# Minibinder mutants against the septum formation inhibitor Maf

The target was the bacterial septum formation inhibitor Maf.

Target sequence: MREISSLGQFILASKSPRRKEILNNIGLNFKVYSSKIDETEFKKYSPKISATLCAEKKAKAVSQVFVNNFIIAADTIVSIKGVILGKPKNEAESYEMLKMLSGKSHKVITGVSVCKKNENLKNLFALLQK

Starting minibinder: MKKKKRAKKVVAELIEDGNVLGTYEIDEEDYDDSIPPEILALAALDSYLEQGKSGPLKIKVVVKGKKKKATVELFDEDFEELN

Predicted complex (target, then binder):
Amino acid sequence: MREISSLGQFILASKSPRRKEILNNIGLNFKVYSSKIDETEFKKYSPKISATLCAEKKAKAVSQVFVNNFIIAADTIVSIKGVILGKPKNEAESYEMLKMLSGKSHKVITGVSVCKKNENLKNLFALLQK
Amino acid sequence: MKKKKRAKKVVAELIEDGNVLGTYEIDEEDYDDSIPPEILALAALDSYLEQGKSGPLKIKVVVKGKKKKATVELFDEDFEELN
Repeated sequence: MREISSLGQFILASKSPRRKEILNNIGLNFKVYSSKIDETEFKKYSPKISATLCAEKKAKAVSQVFVNNFIIAADTIVSIKGVILGKPKNEAESYEMLKMLSGKSHKVITGVSVCKKNENLKNLFALLQK
Repeated sequence: MKKKKRAKKVVAELIEDGNVLGTYEIDEEDYDDSIPPEILALAALDSYLEQGKSGPLKIKVVVKGKKKKATVELFDEDFEELN
């Protein structure tokens, strides 16, 4: 069940070693490459706009290096009552965040940017967790 | 002109052993049909894992929308219970 290998090699704009390991297990042909970007400039926007603009900036930075590949970038934001929560940096912070979210109404939004520069292909969208 | 009517959705469901672990929605207007639905499945999986949740043993992502379906299965052989 690995029909998605026909995508060809794509570039994942991420620094997460765990994401790399998991994606390798599904048999995708990809490389991990990311550039540093300043993500704080996006916190002034709504959660959906913040997530999509952050993902777009990540993808754009990588597309300057890889012009013939699909570039995929994502940025996930958790918010409570429109306020963006910080991203957990380790398991202890992740556990504390899950405890804080328990029993509260919150939103999980992932901004996704897909591009392939030499084909002028761009798509920017948000995933809303239900 | 008035507001647009109800937007159709593209839906990705993360499923393990028949149990839905998470459901993700995209406005169909925002999703370019030229983008392979496997990309949406990967984004949904990434969102699930970003929340600090443990990786599932076997997971399927079913993407539903227009006429497209994508199935991505994860197998972690080191995760198999042998006892």

All structures and effects on binding described here were computed, and none was measured at the bench.

## 1. Y24R/D30W

This mutant of the starting binder was predicted to bind far more weakly and was discarded. Binder Y24, on strand 2, had lain against target L127 and hydrogen-bonded to Q129, while loop residue D30 made a backbone hydrogen bond to target N123. The mutant could not be placed reliably, leaving the cause unresolved.

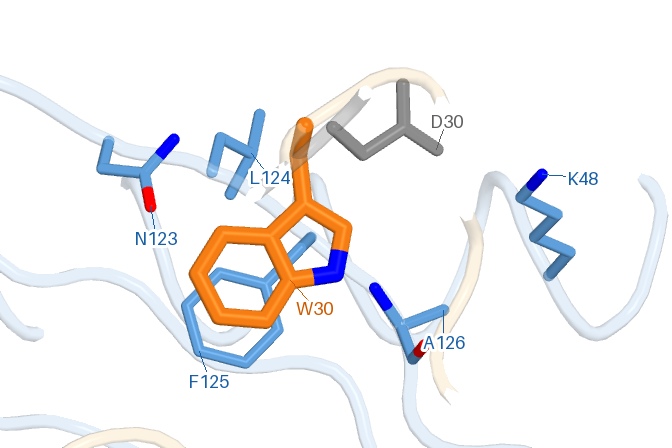
D30W overlaid on the parent's pose near target K48, N123 and F125, with the old side chain gray, the new one orange and target residues blue. The close-ups each come from a single predicted structure, whose polar contacts are dashed; the description keeps to bonds found in a majority of the models.

## 2. E25N/I35M/E73L

Predicted binding was reduced, so the starting design remained the parent. Binder N25 preserved the backbone pairing with target L128 but, being uncharged, gave up the salt bridge to K130. In the loop, M35 traded target V114 and L121 for F125, and on strand 4, L73 lost target M1. Neighboring backbone hydrogen bonds to target N123 also disappeared. Any of these losses could have contributed.

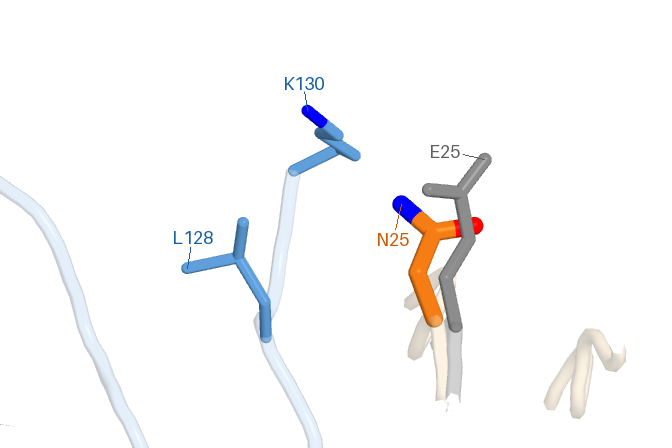
E25N beside target L128 and K130.

## 3. L42F/E50A

These helix 1 replacements were predicted to be helpful, and the mutant became the parent. The binder shifted, and where L42 had touched target F10, the larger F42 nestled among R19, I22, L23, I72 and A74. Binder A50 kept contact with target T76 but surrendered the glutamate's salt bridges to R19 and K87. Filling a largely hydrophobic pocket plausibly outweighed that loss, though neither replacement was tested alone.

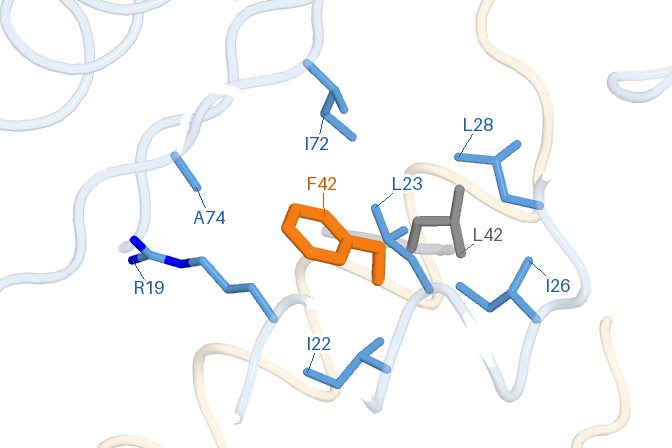
L42F among target R19, I22, L23, I72 and A74.

## 4. E38D/F75Y/D76R

Predicted binding was essentially unchanged, and the parent was kept. Binder D38 reached target I4 and I26 as the longer glutamate had, and Y75 lost only a glancing contact with target N25. Binder R76 removed a like-charge clash with target E21 but also a hydrogen bond to N25, effects that may have cancelled.

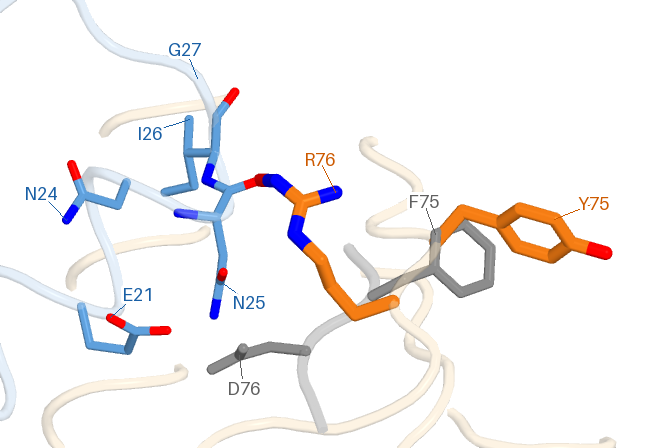
D76R and F75Y near target E21, N24 and N25.

## 5. D33T/L45P/G52A

The combination was predicted to be very harmful and was dropped. Binder loop residues D33 and G52 had only grazed the target, whereas L45 in helix 1 rested against target I22. No dependable pose emerged. Proline lacks the backbone NH that a helix needs, making it the likeliest, though unproven, cause.

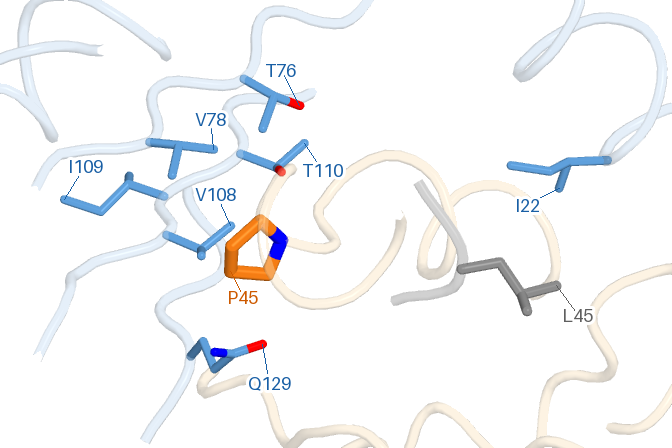
L45P overlaid on the parent's pose, with target I22, T76 and T110.

## 6. P36Y/D46L/L74I

The mutant was predicted to bind much more weakly and was set aside. Binder D46 had formed salt bridges with target R18 and R19 and a hydrogen bond with T76, which leucine cannot do. The binder settled differently, with L46 against target I4, F10 and L28. Binder Y36 lost the proline's contact with target I4, and I74 moved from target I26 to K122 and L124. Losing a polar anchor may have encouraged the rearrangement.

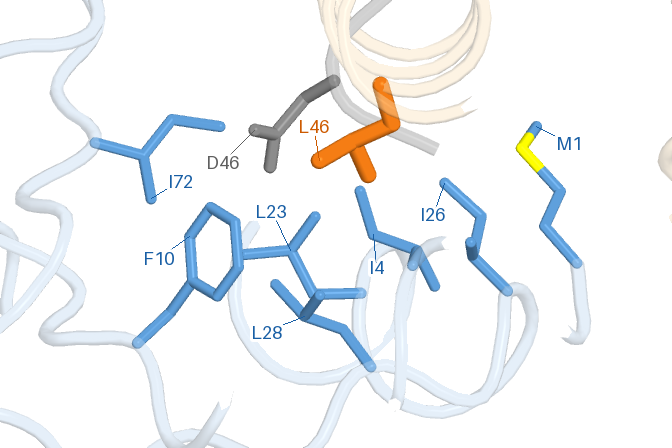
D46L with the old binder overlaid on the new pose, near target I4, F10 and L28.

## 7. D30E/L49F

The pair was predicted to be harmless but brought no gain, so the parent stayed. Binder E30 kept the aspartate's salt bridge to target K48 and its contact with F125. In helix 1, F49 leaned on target R18 and I22 just as leucine had. The larger side chains found no new partners, and binder D76 lost its hold on target N25.

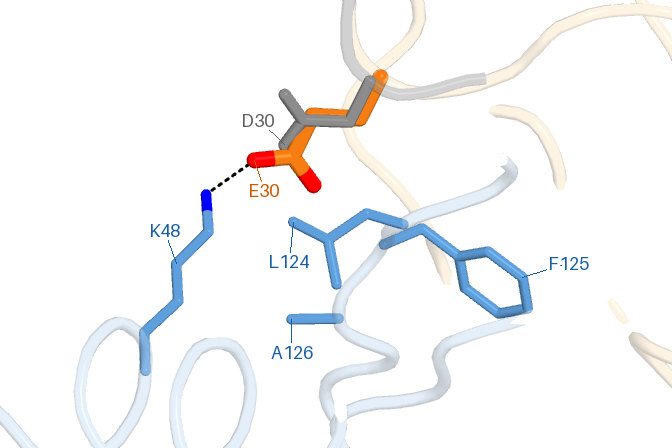
D30E near target K48 and F125.

## 8. I26T/L74Y/E77D

Predicted binding improved, and this mutant took over as parent. On strand 2, binder T26 stayed against target F125 and exchanged contact with L127 for a hydrogen bond to the A126 backbone. Binder Y74 met target I22 and N25, while V72 picked up its former partner, I26. Position 77 made no lasting contact either way, and the salt bridge from binder D30 to target K48 lapsed. The gain could have come from either the threonine or the tyrosine.

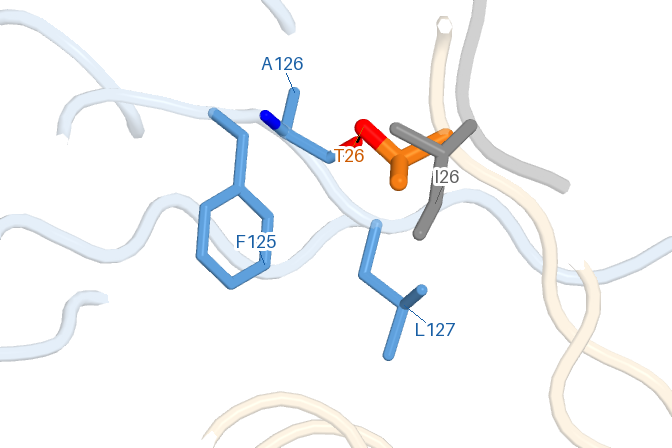
I26T beside target F125, A126 and L127.

## 9. D30E/L49F/E80K

This mutant was predicted to bind more tightly and was carried forward as the parent. Binder E30 restored the salt bridge to target K48, and F49 retained R18 and I22. In helix 2, K80 hydrogen-bonded to the backbone of target N24, where glutamate had found no partner. Binder Y74 also gained a hydrogen bond to target N25. The neutral result in mutant 7 suggested a role for K80, but the parent had since changed, so credit remained uncertain.

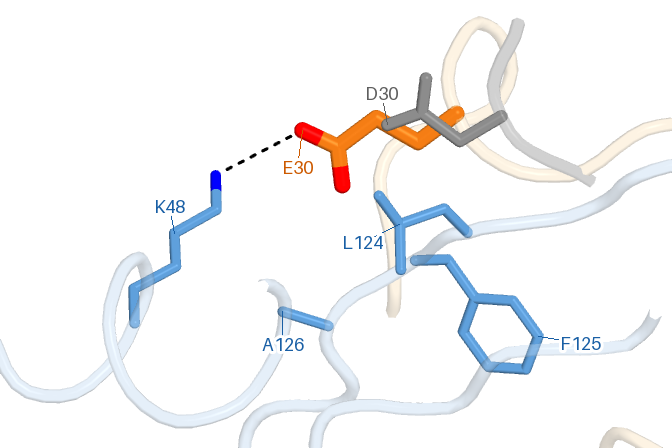
D30E with target K48, L124 and F125.

## 10. Y74N/F75T

Both replacements together were predicted to be harmful and were not kept. Binder N74 still hydrogen-bonded to target N25 but lost the ring's contact with I26. Binder T75 no longer paired its backbone with target N25, and K80 let go of N24. Smaller side chains apparently held this end of strand 4 less well.

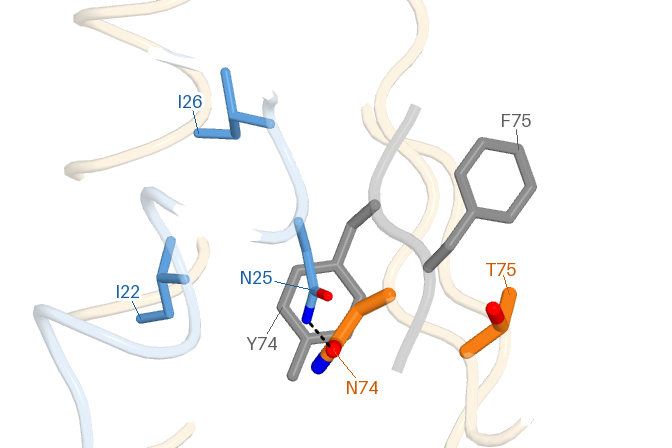
Y74N and F75T near target I22, N25 and I26.

## 11. I39T/L40E/Q51K

Predicted binding was sharply reduced, leaving the parent in place. Binder I39 had sat among target F10, I72, V114 and F125; in a shifted pose, threonine reached only I72 and V114. Binder E40 left target F125 for a salt bridge with K122, and K51 lost the glutamine's hydrogen bonds to target H106 and Q129. The new ion pair seemed poor compensation for the lost hydrophobic contacts and hydrogen bonds.

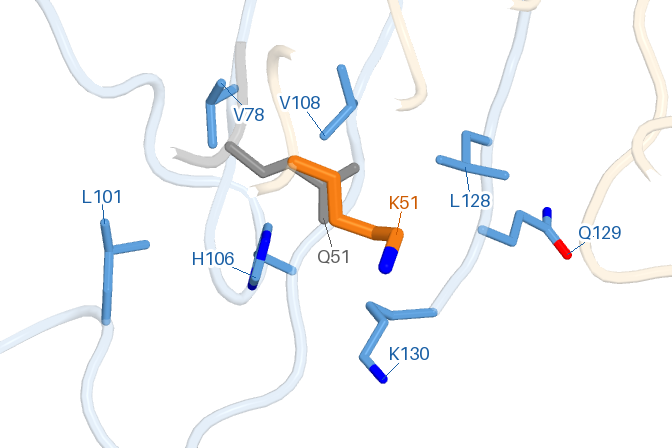
Q51K near target H106, V108, Q129 and K130.

## 12. L40K/L45K/E73K

These lysines were predicted to be strongly harmful and were rejected. Binder K40 lost target F125 and only brushed L124, K45 still lay against target I22, and K73 made no lasting contact. Binder E30 also lost its salt bridge to target K48. Placing charge where leucines had covered hydrophobic surface was probably costly.

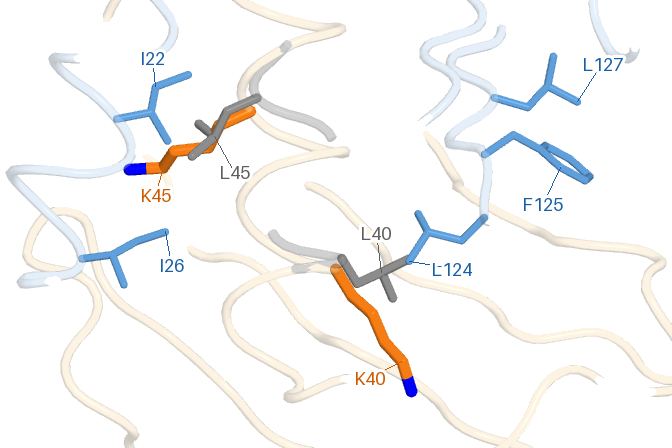
L45K and L40K near target I22, L124 and F125.

## 13. Y24F/F42P/D46L

The mutant was predicted to bind far more weakly, and the parent stood. In a different pose, binder P42 touched only target I4 and I72, while L46 took over the phenylalanine's partners R19, I22 and L23 at the cost of the aspartate's salt bridges. Binder F24 moved from target L127 and Q129 to A126. Helix 1 had lost both its pocket-filling ring and its acidic anchor, and proline may also have distorted it.

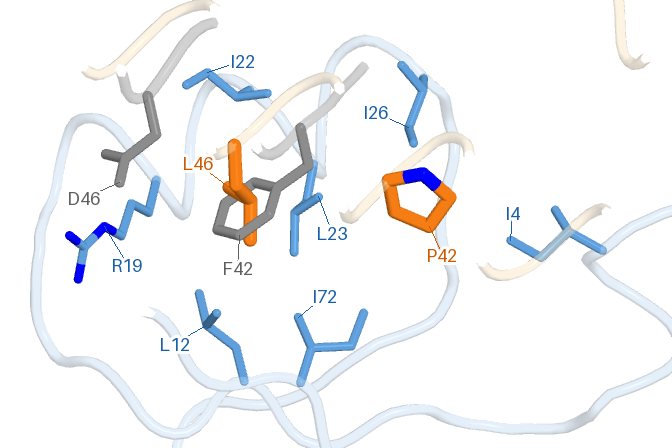
F42P and D46L among target I4, R19, I22, L23 and I72.

## 14. A43T/L45I/D46L

A large drop in binding was predicted, so none of these was retained. The model gave no trustworthy placement. Binder A43 had fitted against target F125 and L127, and L45 against I22; both became β-branched residues, which suit helices poorly. Removing D46 from target R18 and R19 again coincided with a heavy penalty, though always alongside other replacements.

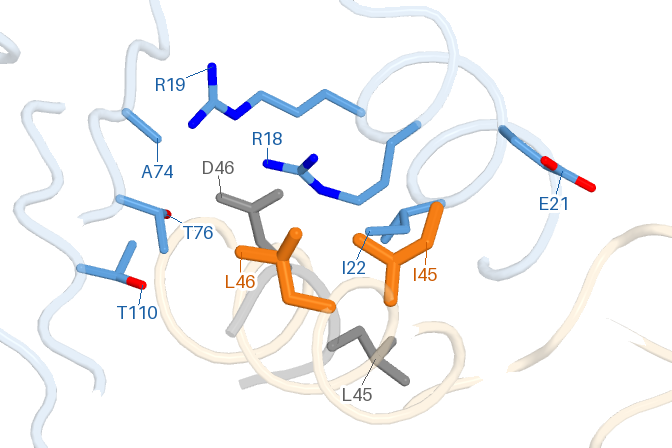
D46L and L45I overlaid on the parent's pose, near target R18, R19, I22 and T76.

## 15. D32N/F75Y/D76P

These replacements were predicted to be harmless, without displacing the parent. Binder N32 skimmed target N123 as aspartate had, and Y75 preserved the backbone pairing with target N25. Binder P76 removed the like charge near target E21, again without a net benefit. Proline was tolerated in this loop, in contrast to the mutants carrying it in helix 1.

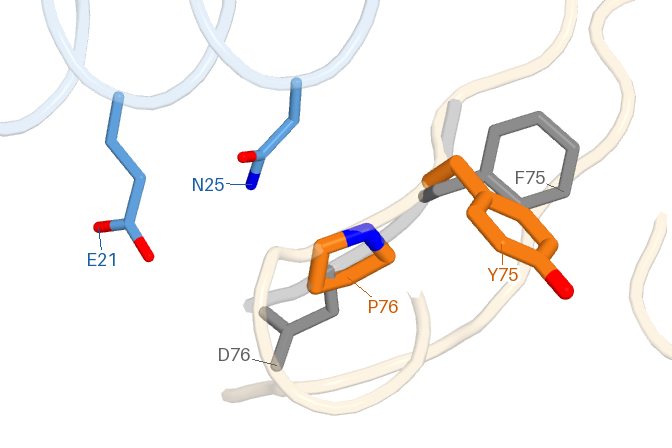
F75Y and D76P beside target E21 and N25.

## 16. Y24K/A43V/E73R

Predicted binding was greatly reduced, and the mutant was abandoned. Binder K24 touched target A126 instead of L127 and Q129, V43 lost L127 while meeting V112, L124, F125 and A126, and R73 found no steady partner. Binder E30 lost target K48 and F125. Extra bulk at 43 or removal of the ring at 24 may have disturbed the fit along this target strand.

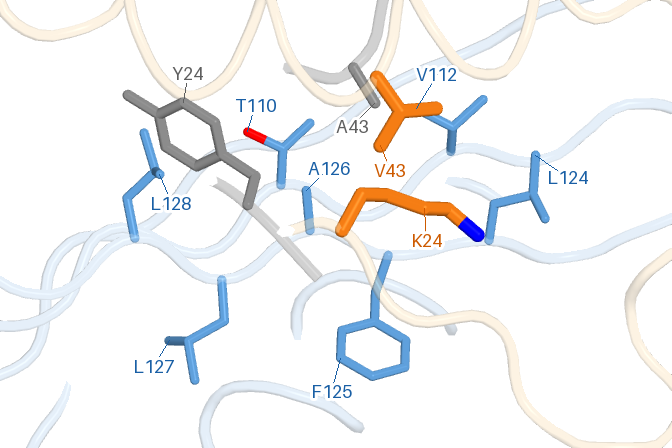
A43V and Y24K near target V112, F125, A126 and L127.

## 17. T26V/E30D/D32N

No appreciable change in binding was predicted, and the parent remained. Binder V26 exchanged the hydrogen bond to target A126 for hydrophobic contact with L127. The shorter binder D30 lost target K48 but made a backbone hydrogen bond to N123, which binder N32 also contacted. The two arrangements appeared roughly equivalent.

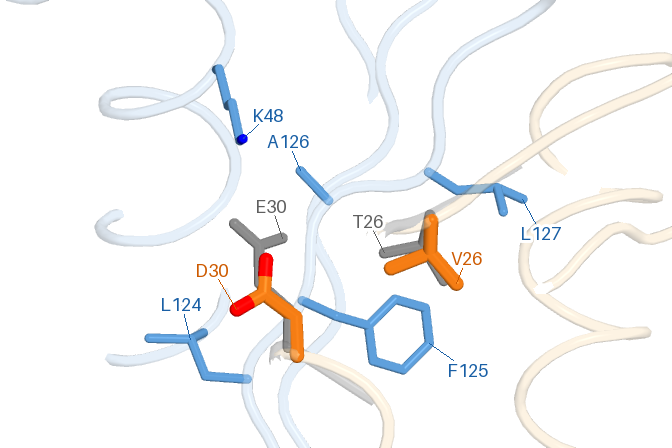
E30D and T26V near target K48, F125, A126 and L127.

## 18. L45D/F75L

This pair was predicted to be very harmful and was discarded. Binder D45 left target I22 to hydrogen-bond with T76, while neighboring S47 lost its hydrogen bond to target T110. Binder L75 lost the backbone pairing with target N25, and Y74 its hydrogen bond to the same residue. A carboxylate was probably a poor substitute beside hydrophobic I22, although the damage around strand 4 could also account for the result.

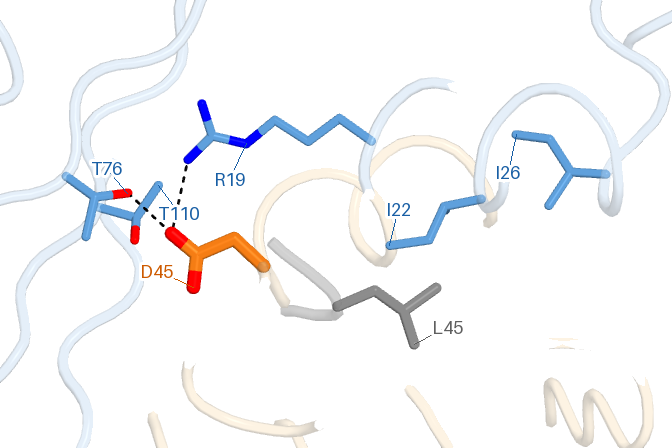
L45D near target R19, I22, T76 and T110.

## Final design and what Maf favored

Mutant 9 was the best overall and was predicted to bind far more tightly than the starting design, with a confidently modelled interface. It carried I26T/D30E/L42F/L49F/E50A/L74Y/E77D/E80K.

Final minibinder: MKKKKRAKKVVAELIEDGNVLGTYETDEEEYDDSIPPEILAFAALDSYFAQGKSGPLKIKVVVKGKKKKATVEYFDDDFKELN

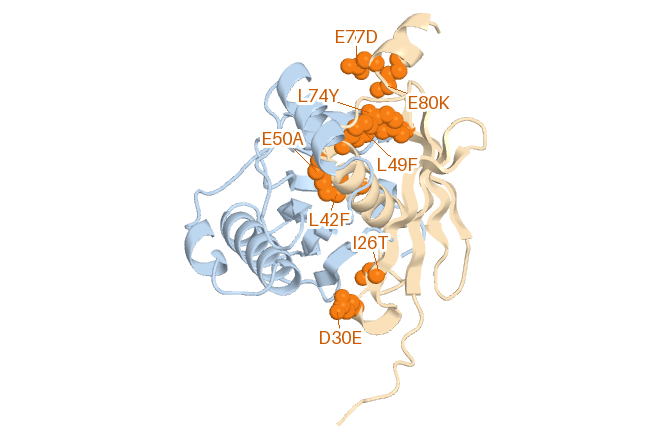
The final complex, with the target pale blue, the binder pale orange and side chains that differ from the start as orange spheres.

The predictions favored a hydrophobic face on binder helix 1: phenylalanine at 42 in the pocket around target I22, L23 and I72, isoleucine at 39, leucine at 40 and 45, and a small alanine at 43. Polar anchors accompanied it, with binder D46 against target R18 and R19, S47 against T110, and Q51 against H106 and Q129.

On one flank, binder strand 2 paired with the backbone of target L128 and K130, with tyrosine favored at 24. On the other, aromatic residues at binder 74 and 75 lay by target N25, and K80 reached the N24 backbone. Binder positions 26, 30, 32, 38 and 49 accepted similar-sized or chemically related substitutes, and 76 was more permissive still.

Because the replacements came in groups, these preferences were inferences. The predictions argued against proline in helix 1, charge at 40 or 45, β-branching at 43, a basic residue at 24, smaller side chains at 74 and 75, and giving up the acid at 46.